# Mutations at the interface of a minibinder with a MoaD/ThiS family protein

The surface covered by the binder was formed by several strands and their adjoining loops in a MoaD/ThiS family protein from Candidatus Thiodiazotropha endoloripes. A 74-residue minibinder lay across it with its third and fourth helices.

Target sequence: MGYQRQASEHQNRSIKLFYFAWLANKTGKQSEEIELPQSVTTIAELLKLLSMRRPEIAPVFDEALLRPIVNKQFAELFTHLDHGDEVALVPNQPTPPATADI

Starting binder sequence: SEEEIDKMSLKELLELVEEMKKDPKFKELYKYIMDLYNQFKKMFGEGAEKDPRFRKLFEEILKMYLKEYLRKNQ

Co-folded model of the target and the binder:
Amino acid sequence: MGYQRQASEHQNRSIKLFYFAWLANKTGKQSEEIELPQSVTTIAELLKLLSMRRPEIAPVFDEALLRPIVNKQFAELFTHLDHGDEVALVPNQPTPPATADI
Amino acid sequence: SEEEIDKMSLKELLELVEEMKKDPKFKELYKYIMDLYNQFKKMFGEGAEKDPRFRKLFEEILKMYLKEYLRKNQ
């Protein structure tokens, strides 16, 4: 009788992330798939992750500038993210504000 | 005015956006509104414009954009 090494119950979660309006121009992408680290479970944490990965444009990921949409419904910063979620980040202004004009 | 925008139907809002296309002053705003519209269509897929969630999301953001533009341009 041998011991079976237990694998970590680590699930890789990926989401489809859409960048709307002027945010697409700033990021250079209209959408991308993102694999979420275990530490990223909410919209707020996602925005922090994006800021850390793209420090040169970090101001565009400001919570105060964006309205999140998850699975075709307006969401909150505390909305939980799971594998297969569709997330859209929508600027709350029609043109980039001075703080995000980079 | 902002009060008038809040009362507009999606049809009326879209008609307003098409009039904006004719005026170079609104070139950047029109571009981002059309980018928004096309991105919603991509996210929703086939039948997007018939989906009530599409209408609700787009209408709310379009109103927000038009009102903010008015505030900014006084």
């Amino acid at each position: 009788m041998g011991y079976q090494r237990q694998a970590s119950e680590h699930q890789n979660r990926s989401i489809k992330l859409f960048y709307f309006a002027w945010l697409a121009n700033k990021t250079g992408k209209q959408s991308e798939e993102i694999e979420l680290p275990q530490s990223v479970t909410t919209i707020a944490e996602l925005l922090k992750l994006l800021s850390m990965r793209r420090p040169e444009i970090a101001p565009v990921f400001d919570e105060a500038l964006l309205r999140p949409i998850v699975n075709k419904q307006f969401a909150e910063l505390f909305t939980h993210l799971d594998h297969g979620d569709e997330v859209a980040l929508v600027p709350n202004q029609p043109t980039p504000p001075a703080t995000a004009d980079i | 005015s902002e009060e008038e925008i809040d009362k507009m139907s999606l049809k009326e809002l879209l008609e307003l956006v098409e009039e904006m296309k004719k005026d170079p002053k609104f070139k950047e705003l029109y571009k981002y509104i059309m980018d928004l519209y096309n991105q919603f269509k991509k996210m929703f897929g086939e039948g997007a414009e018939k989906d009530p969630r599409f209408r609700k999301l787009f209408e709310e953001i379009l109103k927000m954009y038009l009102k903010e533009y008015l505030r900014k341009n006084q």

On the target, F18, F20, I69, A88 and V90 formed a hydrophobic patch, bordered by A21 and W22, the K72–F74 loop and the P91–T95 segment. All structures and outcomes described here were computed, and none was measured experimentally. Each candidate was made from, and compared with, the best design so far, termed the reference. Mutations always refer to the binder.

## Y32Q

Y32Q was predicted to improve binding to the target. The tyrosine, in helix 3, had rested against target A21, W22 and T95. Glutamine kept the contact with W22, reached P94 and donated a hydrogen bond to the W22 backbone, which may have suited this site better than aromatic bulk. This candidate became the reference.

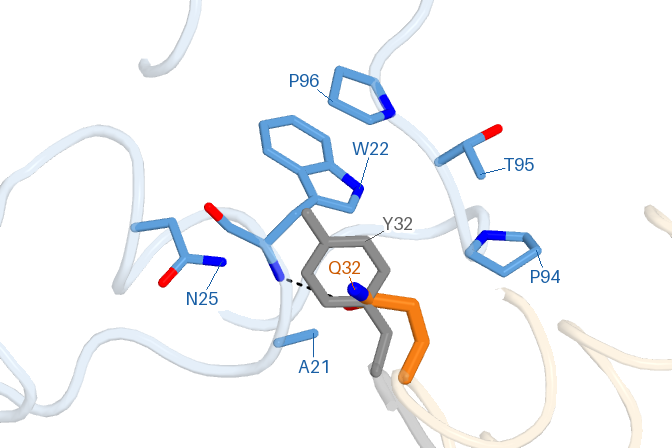
Y32Q near target A21, W22, P94 and T95, with the old side chain in gray, the new one in orange and target residues in blue. These views use one predicted model apiece and draw its polar contacts as dashes; a bond that most other predictions lack is treated as absent in the text.

## F40I

On this prediction, F40I left binding about the same. The phenylalanine in helix 3 spanned target F20 and I69, whereas isoleucine reached only F20, and binder Q39 lost its hydrogen bond to the target Y19 backbone. A smaller hydrophobic group apparently sufficed, but the reference was unchanged.

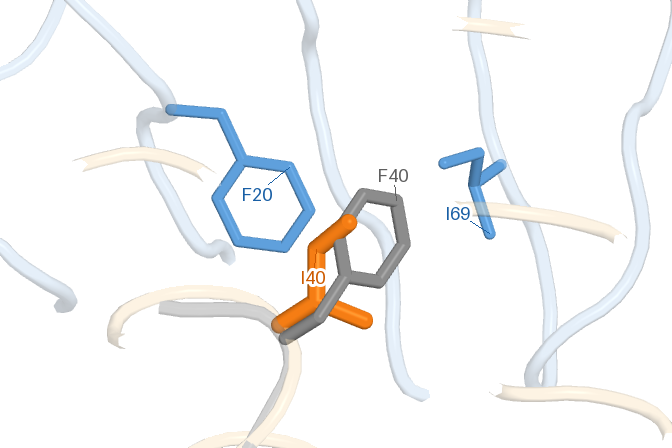
F40I beside target F20 and I69.

## E28R/Y65R

The expected effect of E28R/Y65R was much weaker binding, and it was discarded. Position 28 in helix 3 lost its marginal contact with target T95. In helix 4, Y65 had lain along target P91–P94 and hydrogen-bonded to the P91 backbone. Arginine bonded to the backbone of P91 and Q93 but lost the packing, while binder Q32 lost its bond to target W22. Losing the ring was a plausible cause, although the mutations were not separated.

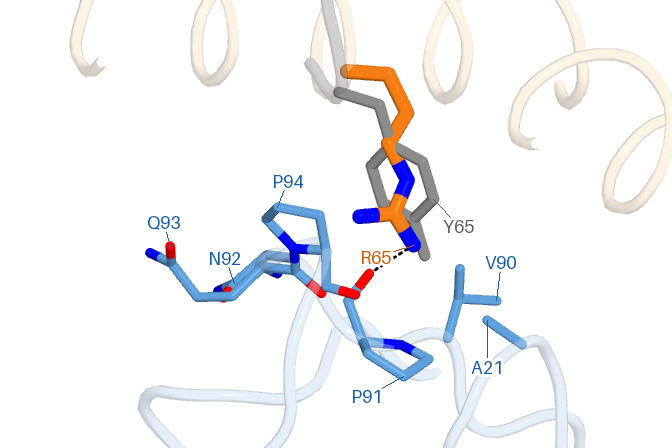
Y65R against target P91, N92, Q93 and P94.

## F44Y

F44Y was predicted to impair binding severely and was not retained. Both rings packed against target K72 from helix 3, and the tyrosine added a hydrogen bond to its backbone. The contacts did not explain the loss, though confining a polar hydroxyl here may have cost more than the bond returned.

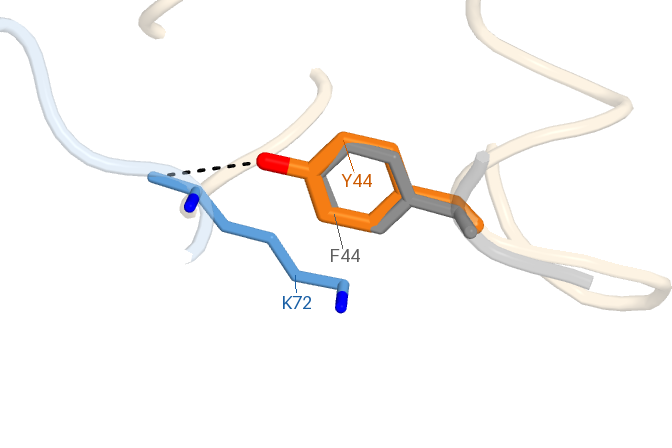
F44Y next to target K72.

## K72E

In the model, K72E made no appreciable difference to binding. The binder's own K72, near the end of helix 4, only grazed target Q93 and T95, as did glutamate. Charge probably mattered little at so peripheral a site, and the lysine was kept.

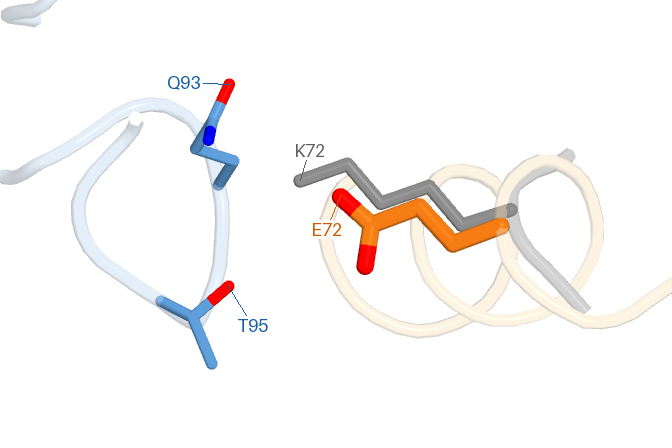
Binder mutation K72E near target Q93 and T95.

## L29N/L36I

The computed effect of L29N/L36I was stronger binding. Both positions lay in helix 3. Asparagine preserved the leucine's contact with target P94, while isoleucine at 36 extended the packing from target F20 to A21. Binder Y65 gained a hydrogen bond to the target Q93 backbone but stopped packing on P91. The branched isoleucine may have fitted more closely, but neither mutation could be credited alone. Both joined Y32Q in the new reference.

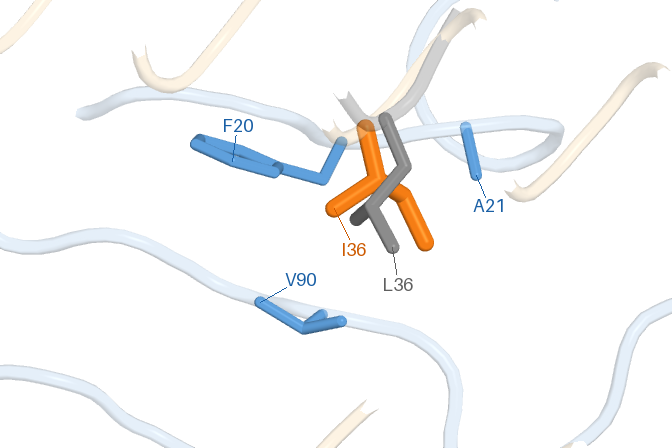
L36I among target F20, A21 and V90.

## E28R/I61R

E28R/I61R was predicted to weaken binding and was set aside. R28 settled against target T95, which the glutamate had only brushed. In helix 4, I61 had packed on target V90. Arginine kept that contact and hydrogen-bonded to N92 and the P91 backbone, but brought its positive charge close to target R67. Repulsion may have outweighed the new bonds, although R28 could also have contributed.

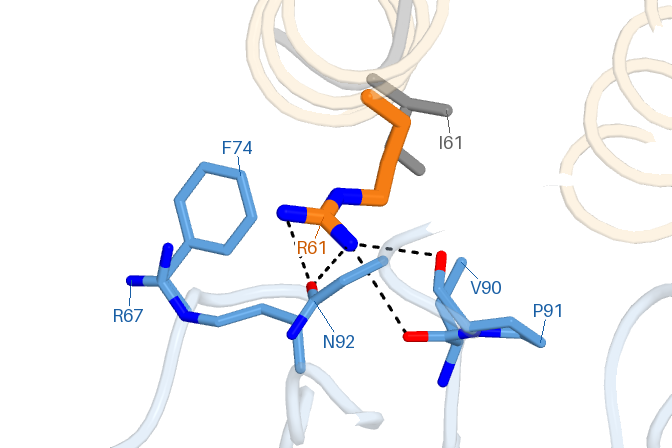
I61R near target R67, V90, P91 and N92.

## L14E/E68Y

On this prediction, L14E/E68Y left binding essentially unaltered, so the reference stood. Position 14, in helix 2, had no persistent target contact with either residue. Tyrosine at 68, in helix 4, lay against target Q93 and P94 just as glutamate had, suggesting that a ring had little to add there.

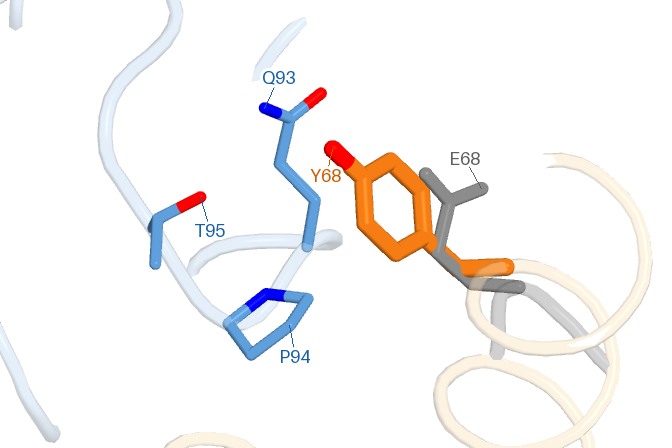
E68Y beside target Q93, P94 and T95.

## Y65K/E68V

The expected effect of Y65K/E68V was a large loss of binding, and it was rejected. Lysine retained the hydrogen bond to the target P91 backbone but lost the bond to Q93 and the packing along N92–P94. V68 made only glancing contact with target N92 and Q93, and binder Q32 came away from target W22. A flexible chain seemed a poor substitute for the flat ring, though two positions had changed.

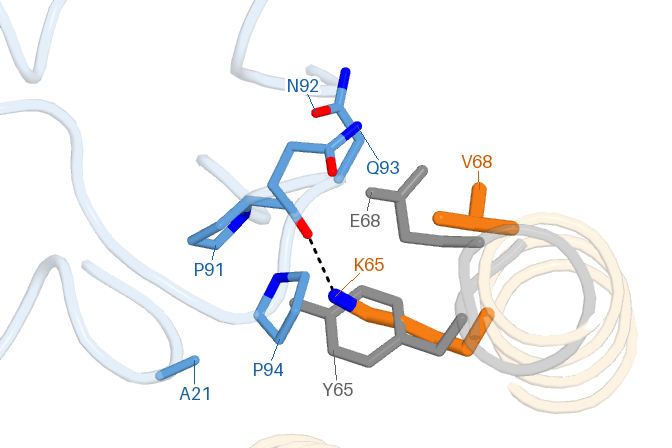
Y65K/E68V facing target P91, N92, Q93 and P94.

## K42V/F44G

K42V/F44G was predicted to have little effect on binding and was not adopted. It removed the hydrogen bond from K42, in helix 3, to target Q30, along with the packing of F44 on target K72. Binder F54 now met that lysine, perhaps compensating. Position 44 thus appeared to tolerate losing its ring, in this pairing, better than gaining a hydroxyl.

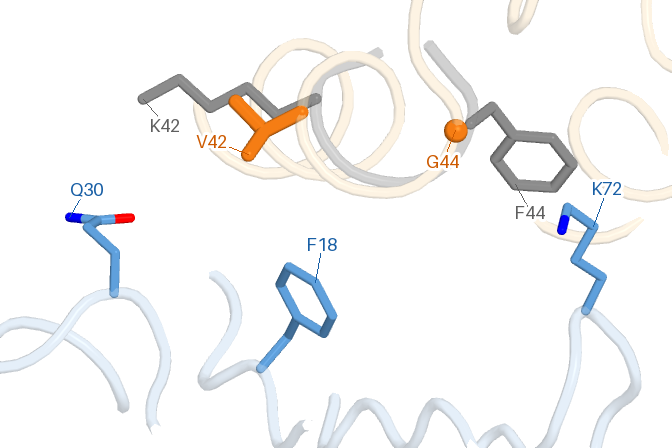
K42V/F44G near target F18, Q30 and K72.

## E28L

In the model, E28L made binding weaker, and the glutamate was kept. It had scarcely reached target P94 and T95, whereas leucine packed on T95. The added contact did not account for the decline. Since both E28R candidates had also fared poorly, an acidic residue may have been preferable at this edge.

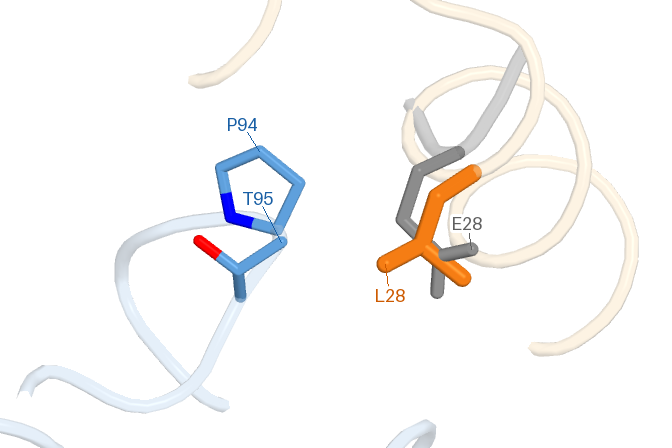
E28L beside target P94 and T95.

## E68V

The computed effect of E68V alone was neither stronger nor weaker binding, leaving the reference in place. Valine packed on target Q93 and P94 as glutamate had. This pointed to Y65K as the main source of the loss in Y65K/E68V.

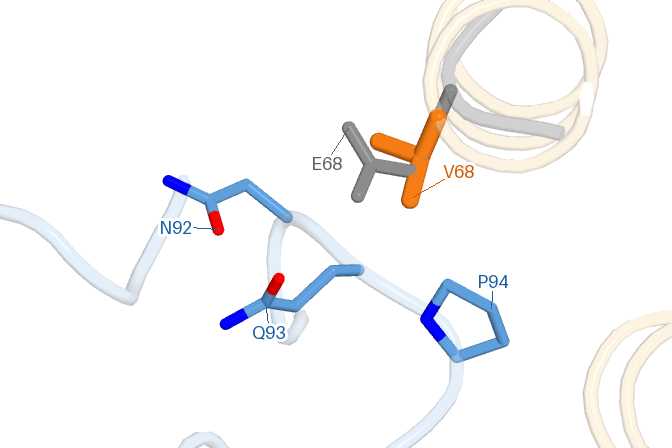
E68V against target N92, Q93 and P94.

## F40W

F40W was predicted to impair binding greatly and was dropped. Tryptophan still covered target F20 and I69, but binder M43 lost contact with target A88, and binder Q39 exchanged its hydrogen bond to the target A21 backbone for one to the Q30 backbone. The larger ring probably crowded the patch and displaced its neighbours.

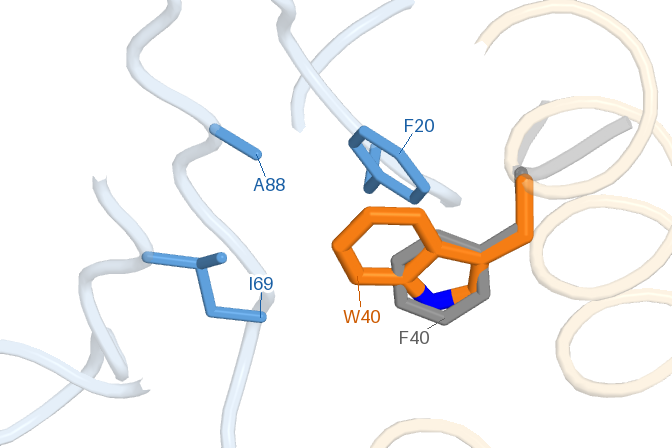
F40W among target F20, I69 and A88.

## L57F/E60R

On this prediction, L57F/E60R made binding much weaker, and neither helix 4 mutation was kept. Phenylalanine touched the same target residues as leucine, namely I69, K72, Q73 and F74. Arginine at 60 still packed on F74 but replaced a negative charge with a positive one near target R67. Crowding, repulsion or both could have been responsible.

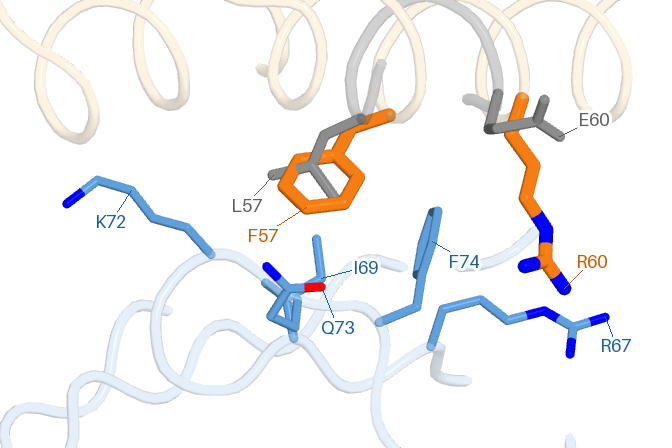
L57F/E60R near target R67, I69, K72, Q73 and F74.

## Q32H/Y65F

The expected effect of Q32H/Y65F was far weaker binding, so the reference was retained. Lacking the hydroxyl, F65 made no hydrogen bonds to the target and packed only on N92. H32 left target W22 and took over the bonds to the P91 and Q93 backbone, while binder I36 and I61 lost contact with target A21 and V90, respectively. Supplying those bonds from another position seemed insufficient, though neither mutation was examined alone.

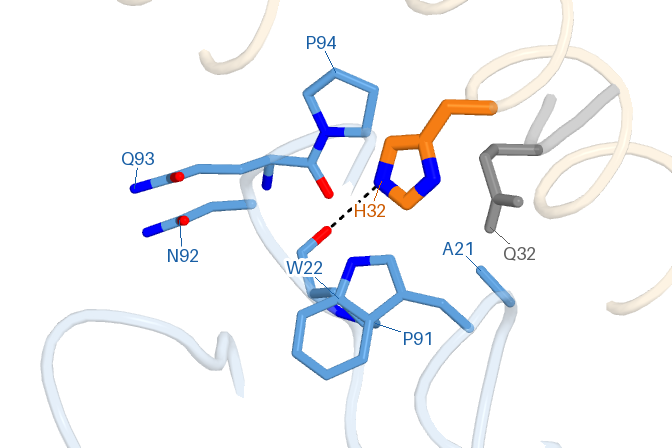
Q32H near target W22, P91, Q93 and P94.

## F40L

F40L was predicted to leave binding much as it was and was not carried forward. Like isoleucine, leucine kept target F20 and gave up I69. Position 40 therefore seemed to accept hydrophobic side chains up to the size of phenylalanine.

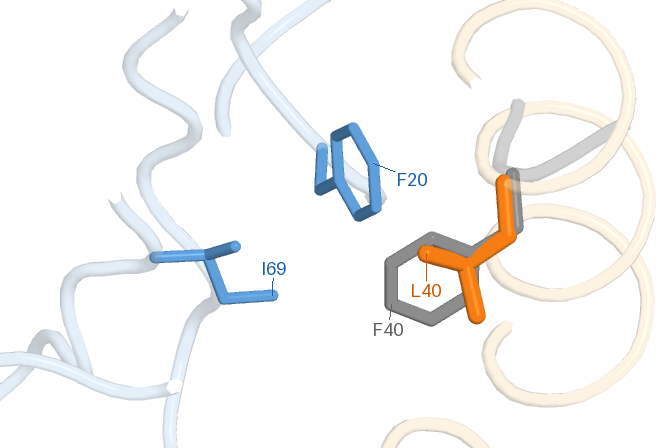
F40L beside target F20 and I69.

## Q32W/L57W

In the model, Q32W/L57W fared far worse and was discarded. Q32 had bonded to the target W22 backbone, and L57 had nestled against target I69 and K72–F74. With both tryptophans present, the binder could not be placed reliably, so no new contacts could be assigned. Excess bulk at either site was a possible explanation.

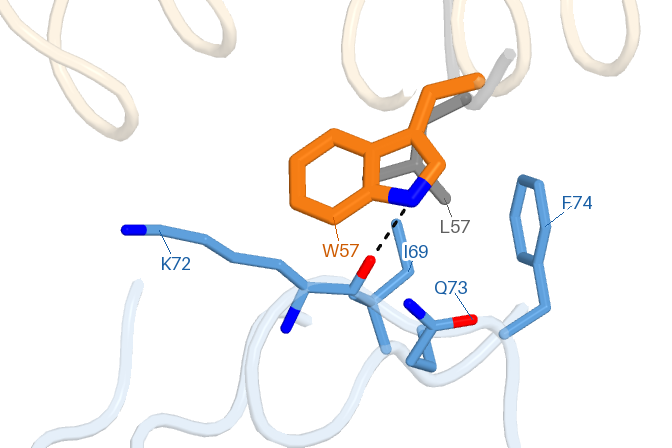
L57W with target I69, K72, Q73 and F74.

## K42Y/I61A

The computed effect of K42Y/I61A was weaker binding, and the reference stood. Tyrosine replaced the lysine's hydrogen bond to target Q30 with one to S31 and packed on F18. Alanine no longer reached target V90, and binder M43 lost target A88. Because position 42 had accepted valine in another pairing, reduced hydrophobic packing was a reasonable, though unproven, explanation.

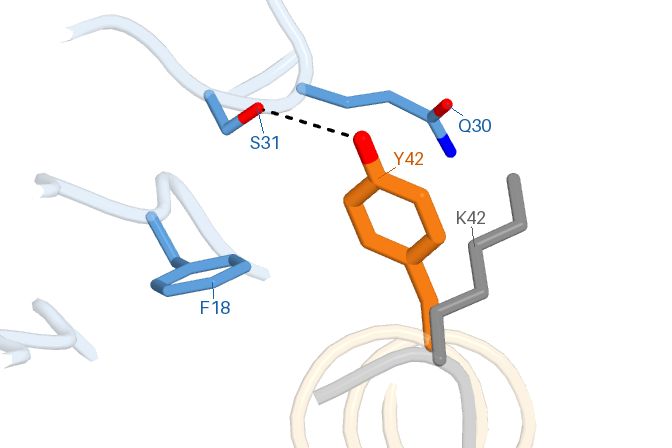
K42Y near target F18, Q30 and S31.

## The resulting design

The best design overall carried L29N/Y32Q/L36I. It was predicted to bind better than the starting design, and its interface was modelled with confidence.

Final binder sequence: SEEEIDKMSLKELLELVEEMKKDPKFKENYKQIMDIYNQFKKMFGEGAEKDPRFRKLFEEILKMYLKEYLRKNQ

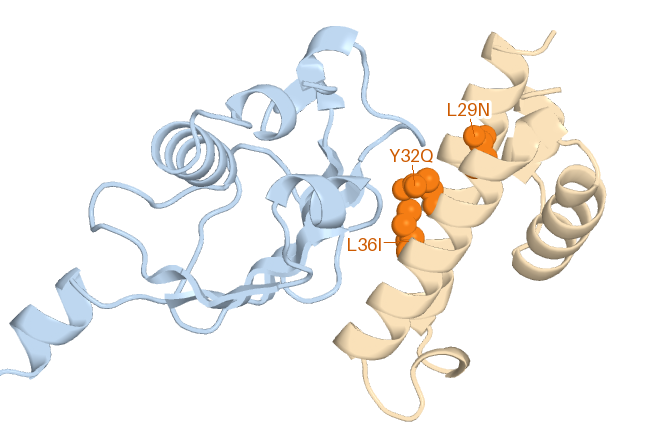
The whole final complex, with the target in pale blue, the binder in pale orange and side chains that differ from the start as orange spheres.

## What the target wanted from a binder

The predictions favored moderately sized hydrophobic side chains over the target's central patch: I36 on F20 and A21, phenylalanine, leucine or isoleucine at 40 on F20, L57 between I69 and the K72–F74 loop, and I61 on V90. Binder M43 and Q39, never varied, added packing on target F18 and A88 and hydrogen bonds to the Y19 and A21 backbone, respectively.

At the border, the predictions favored side chains that both packed and bonded to the target backbone, with glutamine at 32 facing W22 and tyrosine at 65 along P91–P94. Every candidate that replaced Y65 fared far worse, although each carried a second mutation. Binder positions 68 and 72 were permissive, while 28 was best left as glutamate.

The predictions argued against tryptophan at 40, tyrosine at 44 and leucine at 28. Less certainly, because the evidence came from paired mutations, they disfavored aromatic rings at 57, replacing Q32 with histidine or tryptophan, shortening I61, and positive charge at 60 or 61 near target R67.